Student: A leucine on a strand of our target, the ribonuclease P protein component from Blochmannia, offers a nanobody both its side chain and its backbone.

The target is: MNRKFLPKRARLLNLNEFIFVFQKPERVKTTGITLFSRSNRLGYPRIGLAISKKYVKYAHERNRIKRHIRETFRTCQHNLLAKDFVLTIRSKEIIYYKNKTLIQELEKLWYHHLC

The starting nanobody is: EVQLVESGGGLVQPGGSLRLSCAASGFTISSYDMSWVRQAPGKGLEWIGRISTGGGTDYNPSLESLVTISRDNSKNTLYLQMNSLRAEDTATYYCARMVLEDDYGIVDVDIYWGQGTTVTVSS

Backbone model:
Amino acid sequence: MNRKFLPKRARLLNLNEFIFVFQKPERVKTTGITLFSRSNRLGYPRIGLAISKKYVKYAHERNRIKRHIRETFRTCQHNLLAKDFVLTIRSKEIIYYKNKTLIQELEKLWYHHLC
Amino acid sequence: EVQLVESGGGLVQPGGSLRLSCAASGFTISSYDMSWVRQAPGKGLEWIGRISTGGGTDYNPSLESLVTISRDNSKNTLYLQMNSLRAEDTATYYCARMVLEDDYGIVDVDIYWGQGTTVTVSS
């Protein structure tokens, strides 16, 4: 699998871009993960995170989850709808997922938004 | 420990006004961008507006004429003034602290939410 760095244009970079999604979001859920999305006018998808330290306390667990989110998004981004995405975590359950299970759950969210 | 406690909700008649408060503890409110959001029954979250660290405000365009966000730094308290209230403004209202983190090549917003205060607009 080609492990490229997620380019800056594919990332939400400031609070206004996050707020744009939260103003009129569509939502898709798996256990412990809610993916907010809103159509953009850029022609390509972008991603930001809202991983609550209340539910994912330790930095190494947040970083593990962030890596899998970034990699699964990067892998499928060229097939996703042109939406701005915010992935939220509001459950402690996700920290107990093994990497394979976490990747499968993330892929379900992305597959919902394929072109 | 970061804590946000909203208050001032209740029953109000259409056309009325209401001021909500958000008391912050565990941090200095003026050091962070702070937002008000709401959730009507059966609906998703709707962002109302934000006050920046410098005191500048930014509002959801659909609500801009009806709401004003302010803070009192001496009381460490955020306010939401709402005017000309309508039945569709019935919701639970939350304040939130938002902080950006840009680690590992992806931006994460750390959001601390209050417990919410409920506003019911009914005749």
């Amino acid at each position: 699998m080609n492990r490229k760095f997620l380019p800056k244009r594919a990332r939400l970079l400031n609070l206004n871009e996050f707020i744009f999604v939260f103003q009129k979001p569509e939502r898709v859920k798996t256990t412990g993960i809610t993916l907010f999305s809103r159509s953009n006018r850029l022609g390509y998808p972008r991603i930001g995170l809202a991983i609550s330290k209340k539910y994912v306390k330790y930095a190494h667990e947040r970083n593990r989850i962030k890596r899998h989110i970034r990699e699964t998004f990067r892998t499928c981004q060229h097939n996703l709808l042109a939406k701005d995405f915010v992935l939220t975590i509001r459950s402690k359950e996700i920290i107990y997922y093994k990497n394979k299970t976490l990747i499968q759950e993330l892929e379900k969210l992305w597959y919902h938004h394929l072109c | 420990e970061v804590q946000l406690v909203e208050s001032g909700g209740g029953l109000v008649q259409p056309g009325g006004s209401l001021r909500l408060s958000c008391a912050a503890s565990g941090f200095t409110i003026s050091s962070y961008d702070m937002s008000w959001v709401r959730q009507a029954p059966g609906k998703g979250l709707e962002w109302i507006g934000r006050i920046s660290t410098g005191g500048g405000t930014d509002y959801n365009p659909s609500l801009e004429s009806l709401v004003t966000i302010s803070r009192d730094n001496s009381k460490n308290t955020l306010y939401l003034q709402m005017n000309s209230l309508r039945a569709e403004d019935t919701a639970t209202y939350y304040c939130a602290r938002m902080v950006l983190e840009d680690d590992y090549g992806i931006v994460d917003v750390d959001i601390y939410w209050g417990q919410g205060t409920t506003v019911t607009v009914s005749s």

How do they meet?

Tutor: All structures here are computed, and each change's effect is inferred from prediction rather than measured. Numbering is sequential along each chain, with no antibody scheme. In the binder's CDR3, V107 and V109 form backbone hydrogen bonds with that leucine, target L49, while I106 rests against it. Other binder residues meet target helix residues L15, F18 and I19, and acidic ones pair with target R11, K53 and K66. Each variant builds on the best design so far, the baseline.

Student: Should V107->I + V109->P be considered a downgrade from the start?

Tutor: Yes, a predicted downgrade. Both valines touch target F18 besides pairing with L49, and the variant has no reliable pose. Proline lacks a backbone NH and may disrupt that pairing, though the isoleucine could contribute.

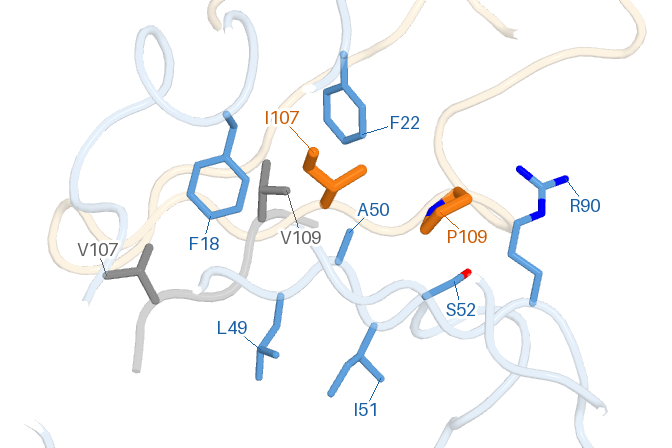
V107->I + V109->P overlaid on the baseline pose, with old side chains gray, new ones orange, and target residues including F18 and L49 blue. Only one of the repeated predictions is pictured each time, with dashes for its possible hydrogen bonds; the text goes by what most predictions agree on, which may be fewer bonds.

Student: What's the verdict on G105->Y + I106->V?

Tutor: Unfavourable, with much weaker predicted binding. The backbone of binder G105 hydrogen-bonds to target R11, and I106 covers target I47 and L49. The variant cannot be placed confidently. Tyrosine may restrict a turn that glycine allows, while valine offers the strand less hydrophobic surface.

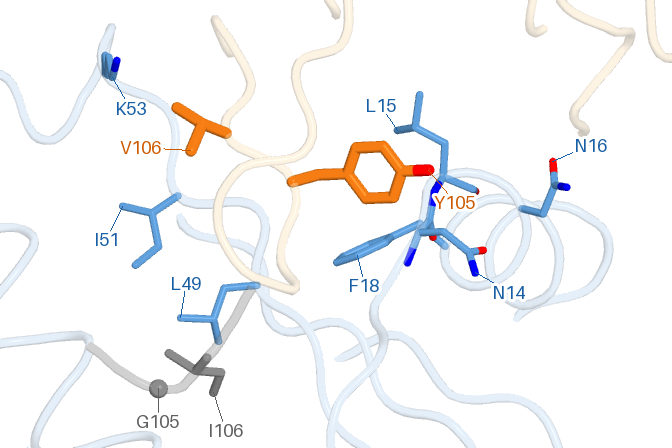
G105->Y + I106->V overlaid on the baseline pose, with target L15, F18 and L49.

Student: Does D108->E + D110->S make it bind better?

Tutor: No, it is predicted to bind worse. E108 keeps the salt bridge to target K66 and adds one to R62, but loses aspartate's hydrogen bond to the target I51 backbone. S110 gives up the bridge to target K53 and only grazes R62. Either loss might outweigh the new charge pair.

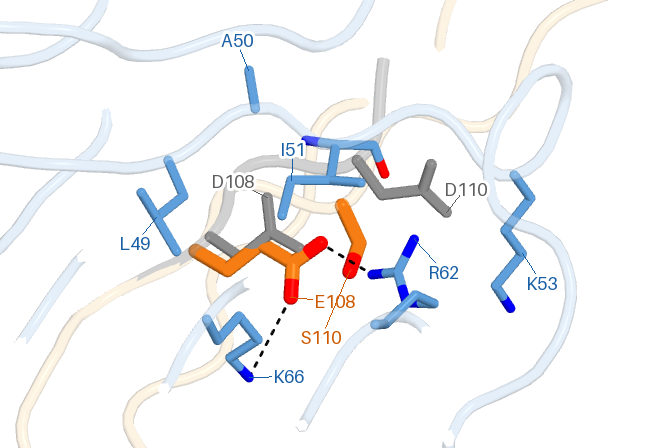
D108->E + D110->S with target I51, K53, R62 and K66.

Student: Is Y104->N + V109->K a downgrade from the baseline?

Tutor: Yes, a large predicted downgrade. Binder Y104 lies against target N63 and hydrogen-bonds to it, while V109 sits on target F18 and A50. The new contacts are uncertain, but burying a lysine's charge in that nonpolar spot is plausibly costly.

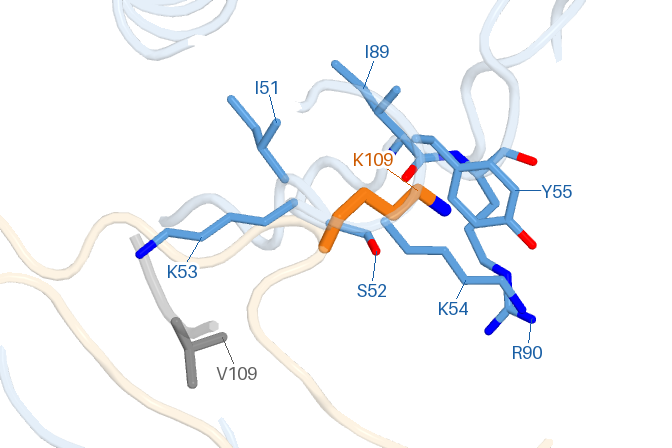
V109->K overlaid on the baseline pose, with target I51, S52 and K53.

Student: What's the verdict on D33->Y + V109->F?

Tutor: Unfavourable: modelled binding is far weaker. D33, in CDR1, touches target L15, and V109 fits against target F18 and A50. Aromatic rings could crowd this area, but without a dependable pose that remains a guess.

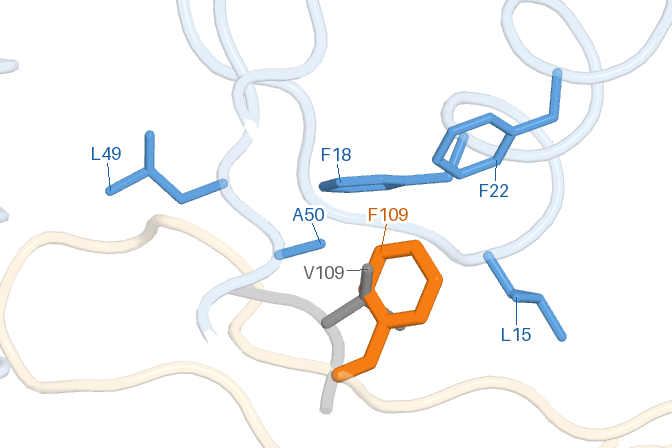
V109->F with target L15, F18 and A50.

Student: Does D108->E + I111->T improve binding?

Tutor: No, predicted binding is much worse, and no trustworthy pose emerges. Lengthening D108 may again cost the bond to target I51, and threonine is smaller and more polar than the isoleucine resting on target F22.

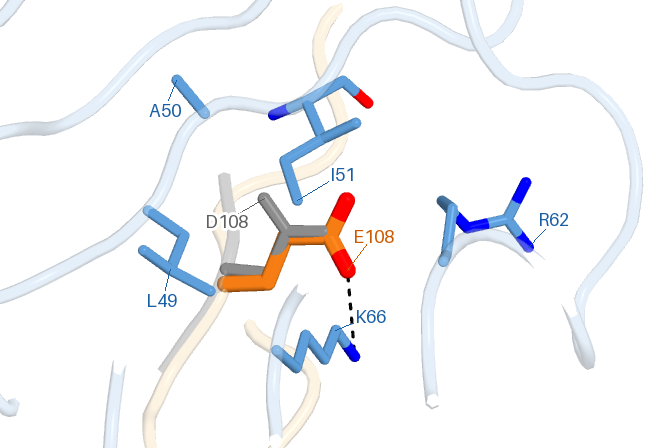
D108->E with target I51, R62 and K66.

Student: Should Y104->A + D108->N count as a downgrade?

Tutor: No, a predicted upgrade, and both changes enter the baseline. A104 loses tyrosine's hold on target N63, but touches K66 and keeps its backbone bond to R70. N108 loses the salt bridge to target K66, yet keeps the I51 backbone bond and now also leans on I51. Aspartate's length may matter more here than its charge. Binder I106 gains target R70, while binder W47, R50 and D110 lose some packing. Neither change can take the credit alone.

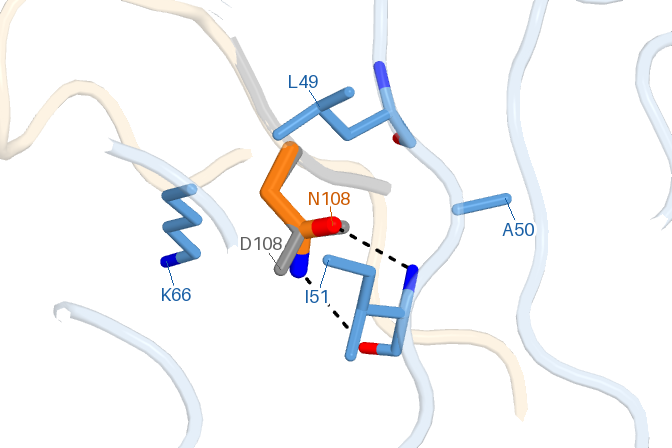
D108->N with target L49, I51 and K66.

Student: What's the verdict on V109->L?

Tutor: Favourable: predicted binding improves, so leucine stays. It preserves the backbone bond with target L49 and the contact with F18, trading A50 for L15, which binder L100 releases. The longer aliphatic side chain probably fills the space between the target's strand and helix better.

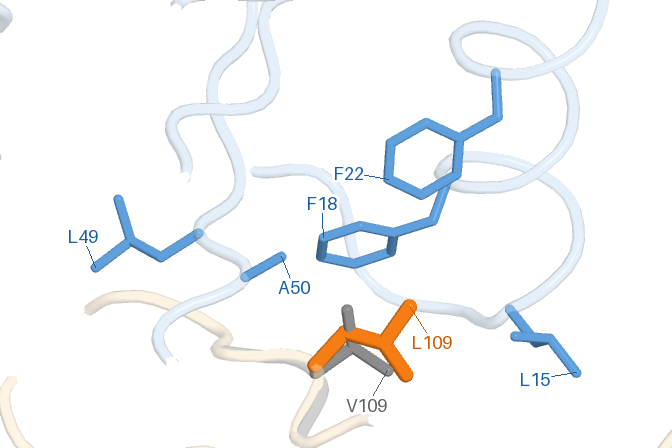
V109->L with target L15, F18, L49 and A50.

Student: Does G105->W + L109->Y make it bind better?

Tutor: No, computed binding is far worse. W105 reaches target L6 and R70 but loses glycine's backbone bond to R11. Y109 still pairs with target L49, but exchanges L15 for N14. Despite new polar contacts elsewhere, binder L100 leaves target N14 and F18, and A104 loses its bond to target R70. The big rings seem to displace their neighbours.

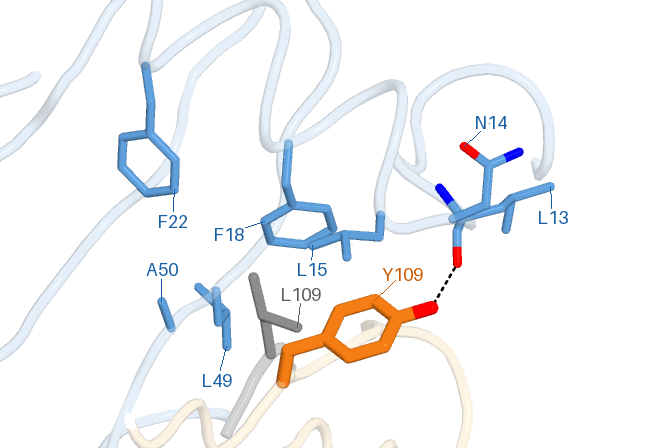
L109->Y with target N14, L15, F18 and L49.

Student: Is L100->Y + A104->D a step down from the baseline?

Tutor: Yes, a predicted step down. Y100 hydrogen-bonds to the target L15 backbone but gives up leucine's contact with F18. D104 adds a salt bridge to target K66, while binder I106 shifts from target R70 to K66. The polar gains may not repay the lost packing.

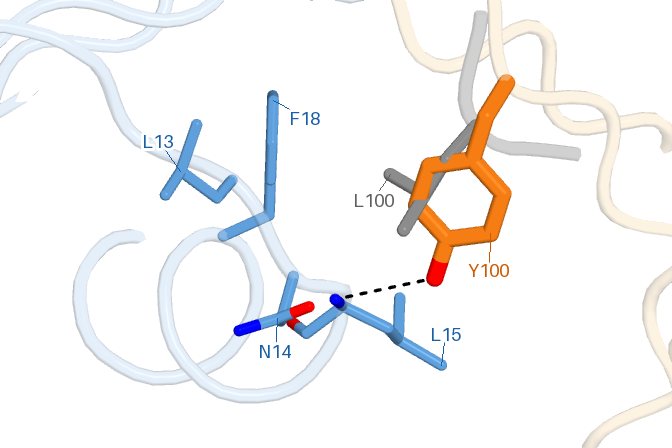
L100->Y with target N14, L15 and F18.

Student: What's the verdict on N108->V + I111->N?

Tutor: Unfavourable, with far weaker binding expected and no reliable placement. Binder N108 hydrogen-bonds to the target backbone at A50 and I51, which valine's side chain cannot do. I111 only brushes target F22 and S52, although making it polar could also hurt.

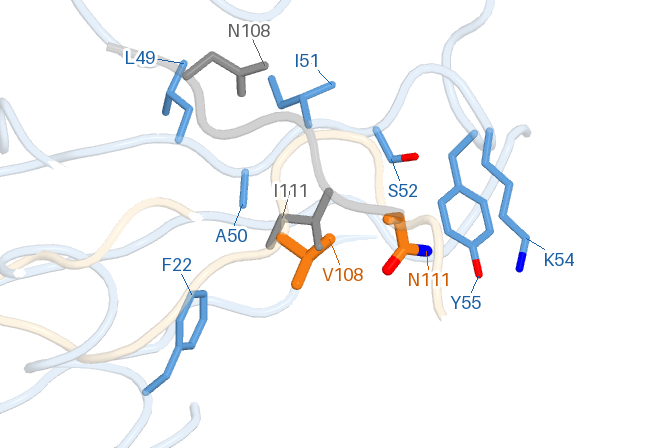
N108->V + I111->N overlaid on the baseline pose, with target F22, A50, I51 and S52.

Student: Does M98->V + L100->Y + A104->D improve binding?

Tutor: Yes, predicted binding goes up, and all three join the baseline. V98 retains methionine's contact with target L15, Y100 merely skims target L13 to L15, and D104 forms a salt bridge with target R70. Binder framework residues V37 and L45 now meet target I19, and W47 meets target N16. Meanwhile, binder V107 loses target L12 and F18, and E101 its bridge to target K66.

The other two changes fare worse without M98->V, so valine makes the difference in this combination. Perhaps its shorter side chain lets the framework settle against the helix.

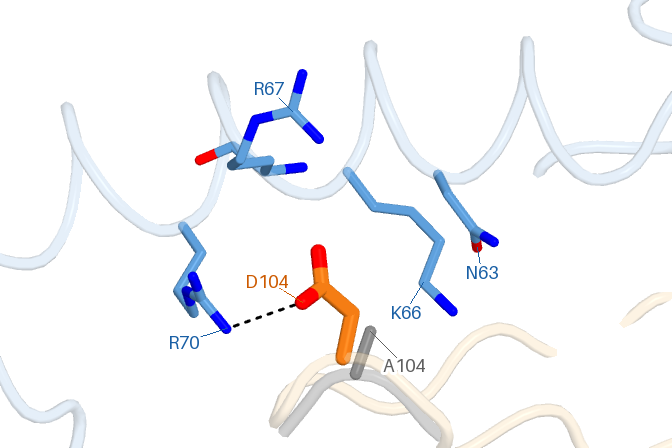
A104->D with target N63, K66 and R70.

Student: Should I106->F be considered a downgrade?

Tutor: Yes, a downgrade in the predictions. Phenylalanine keeps isoleucine's contacts with target I47, L49 and R70 and adds L6 and I69. The contacts don't explain the decline; touching more need not mean fitting better.

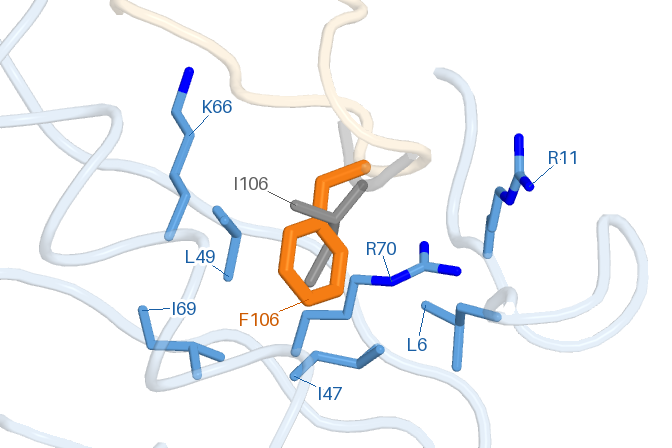
I106->F with target L6, I47, L49, I69 and R70.

Student: What's the verdict on S35->Y + Y100->M + D104->N?

Tutor: Unfavourable, with weaker modelled binding. In CDR1, S35 hardly reaches target L15, whereas Y35 presses against it and bonds to its backbone, and binder W47 loses hold of it. Position 100 stays peripheral. N104 trades the salt bridge with target R70 for a hydrogen bond to N63. Either the lost charge or competition for L15 could be responsible.

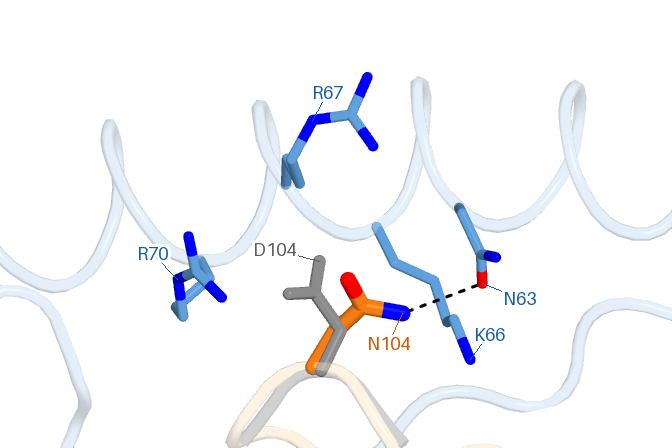
D104->N with target N63 and R70.

Student: Does E101->S + V107->L + N108->T make it bind better?

Tutor: No, it is expected to bind worse. S101 loses the salt bridge to target R62. L107 keeps the pairing with target L49 and adds L12, N14 and F18. T108 hydrogen-bonds to target K66 instead of the I51 backbone. The lost polar anchors may outweigh the extra packing, though the effects can't be separated.

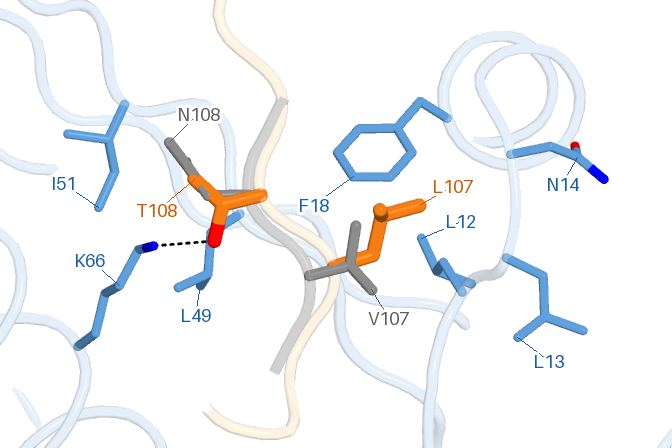
V107->L + N108->T with target L13, F18, L49, I51 and K66.

Student: Is V99->D + E101->D a downgrade from the baseline?

Tutor: No, a predicted upgrade, and both are kept. Shortening binder residue 101 moves its salt bridge from target R62 to K66, and binder D110 gains contact with target S52. Position 99 makes no lasting contact before or after. Extra negative charge may suit this basic target, but neither change is tested alone.

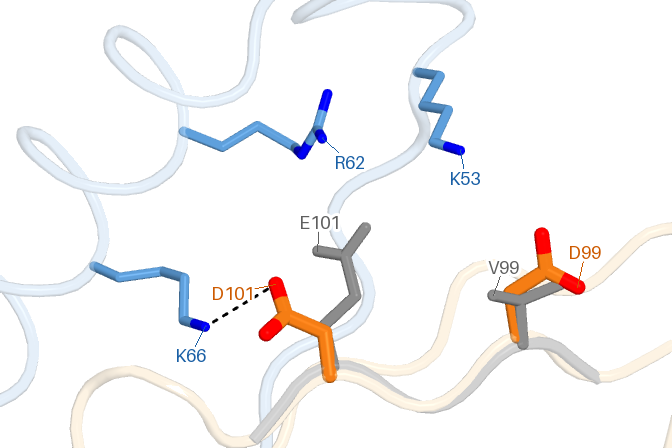
V99->D + E101->D with target K53, R62 and K66.

Student: Which design comes out best overall?

Tutor: That latest baseline, which has a confidently modelled interface and is predicted to bind far better than the start. It carries M98->V + V99->D + L100->Y + E101->D + Y104->D + D108->N + V109->L.

Its sequence is: EVQLVESGGGLVQPGGSLRLSCAASGFTISSYDMSWVRQAPGKGLEWIGRISTGGGTDYNPSLESLVTISRDNSKNTLYLQMNSLRAEDTATYYCARVDYDDDDGIVNLDIYWGQGTTVTVSS

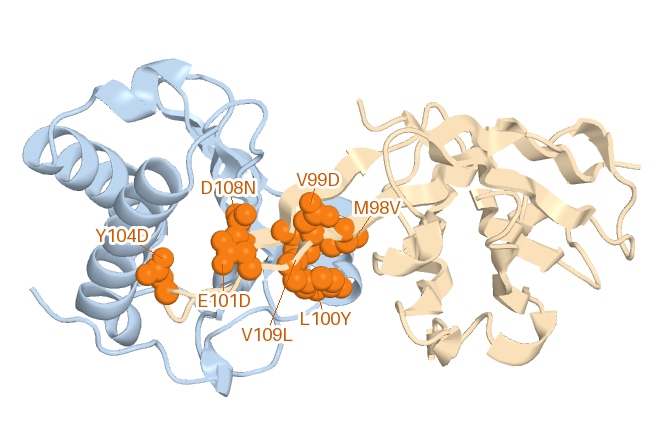
The whole final complex, with the target pale blue, the binder pale orange, and side chains that differ from the start as orange spheres.

Student: So what does this target want from a binder?

Tutor: The predictions favour a CDR3 whose backbone pairs with target L49 through positions 107 and 109, supported by aliphatic side chains: isoleucine at 106 against target I47 and L49, valine at 107 against target L13, and leucine at 109 against target L15 and F18. They favour glycine at 105 by target R11, asparagine at 108 for the target I51 backbone, and a compact valine at 98, with framework V37, L45 and W47 covering target I19. Around this core, aspartates at 101, 104 and 110 meet target K66, R70 and the S52 loop respectively.

They disfavour phenylalanine at 106. Less certainly, since these changes come in combinations, they argue against aromatics at 105, proline, lysine or aromatics at 109, polar residues at 111, and anything at 108 that gives up the bond to the target's backbone.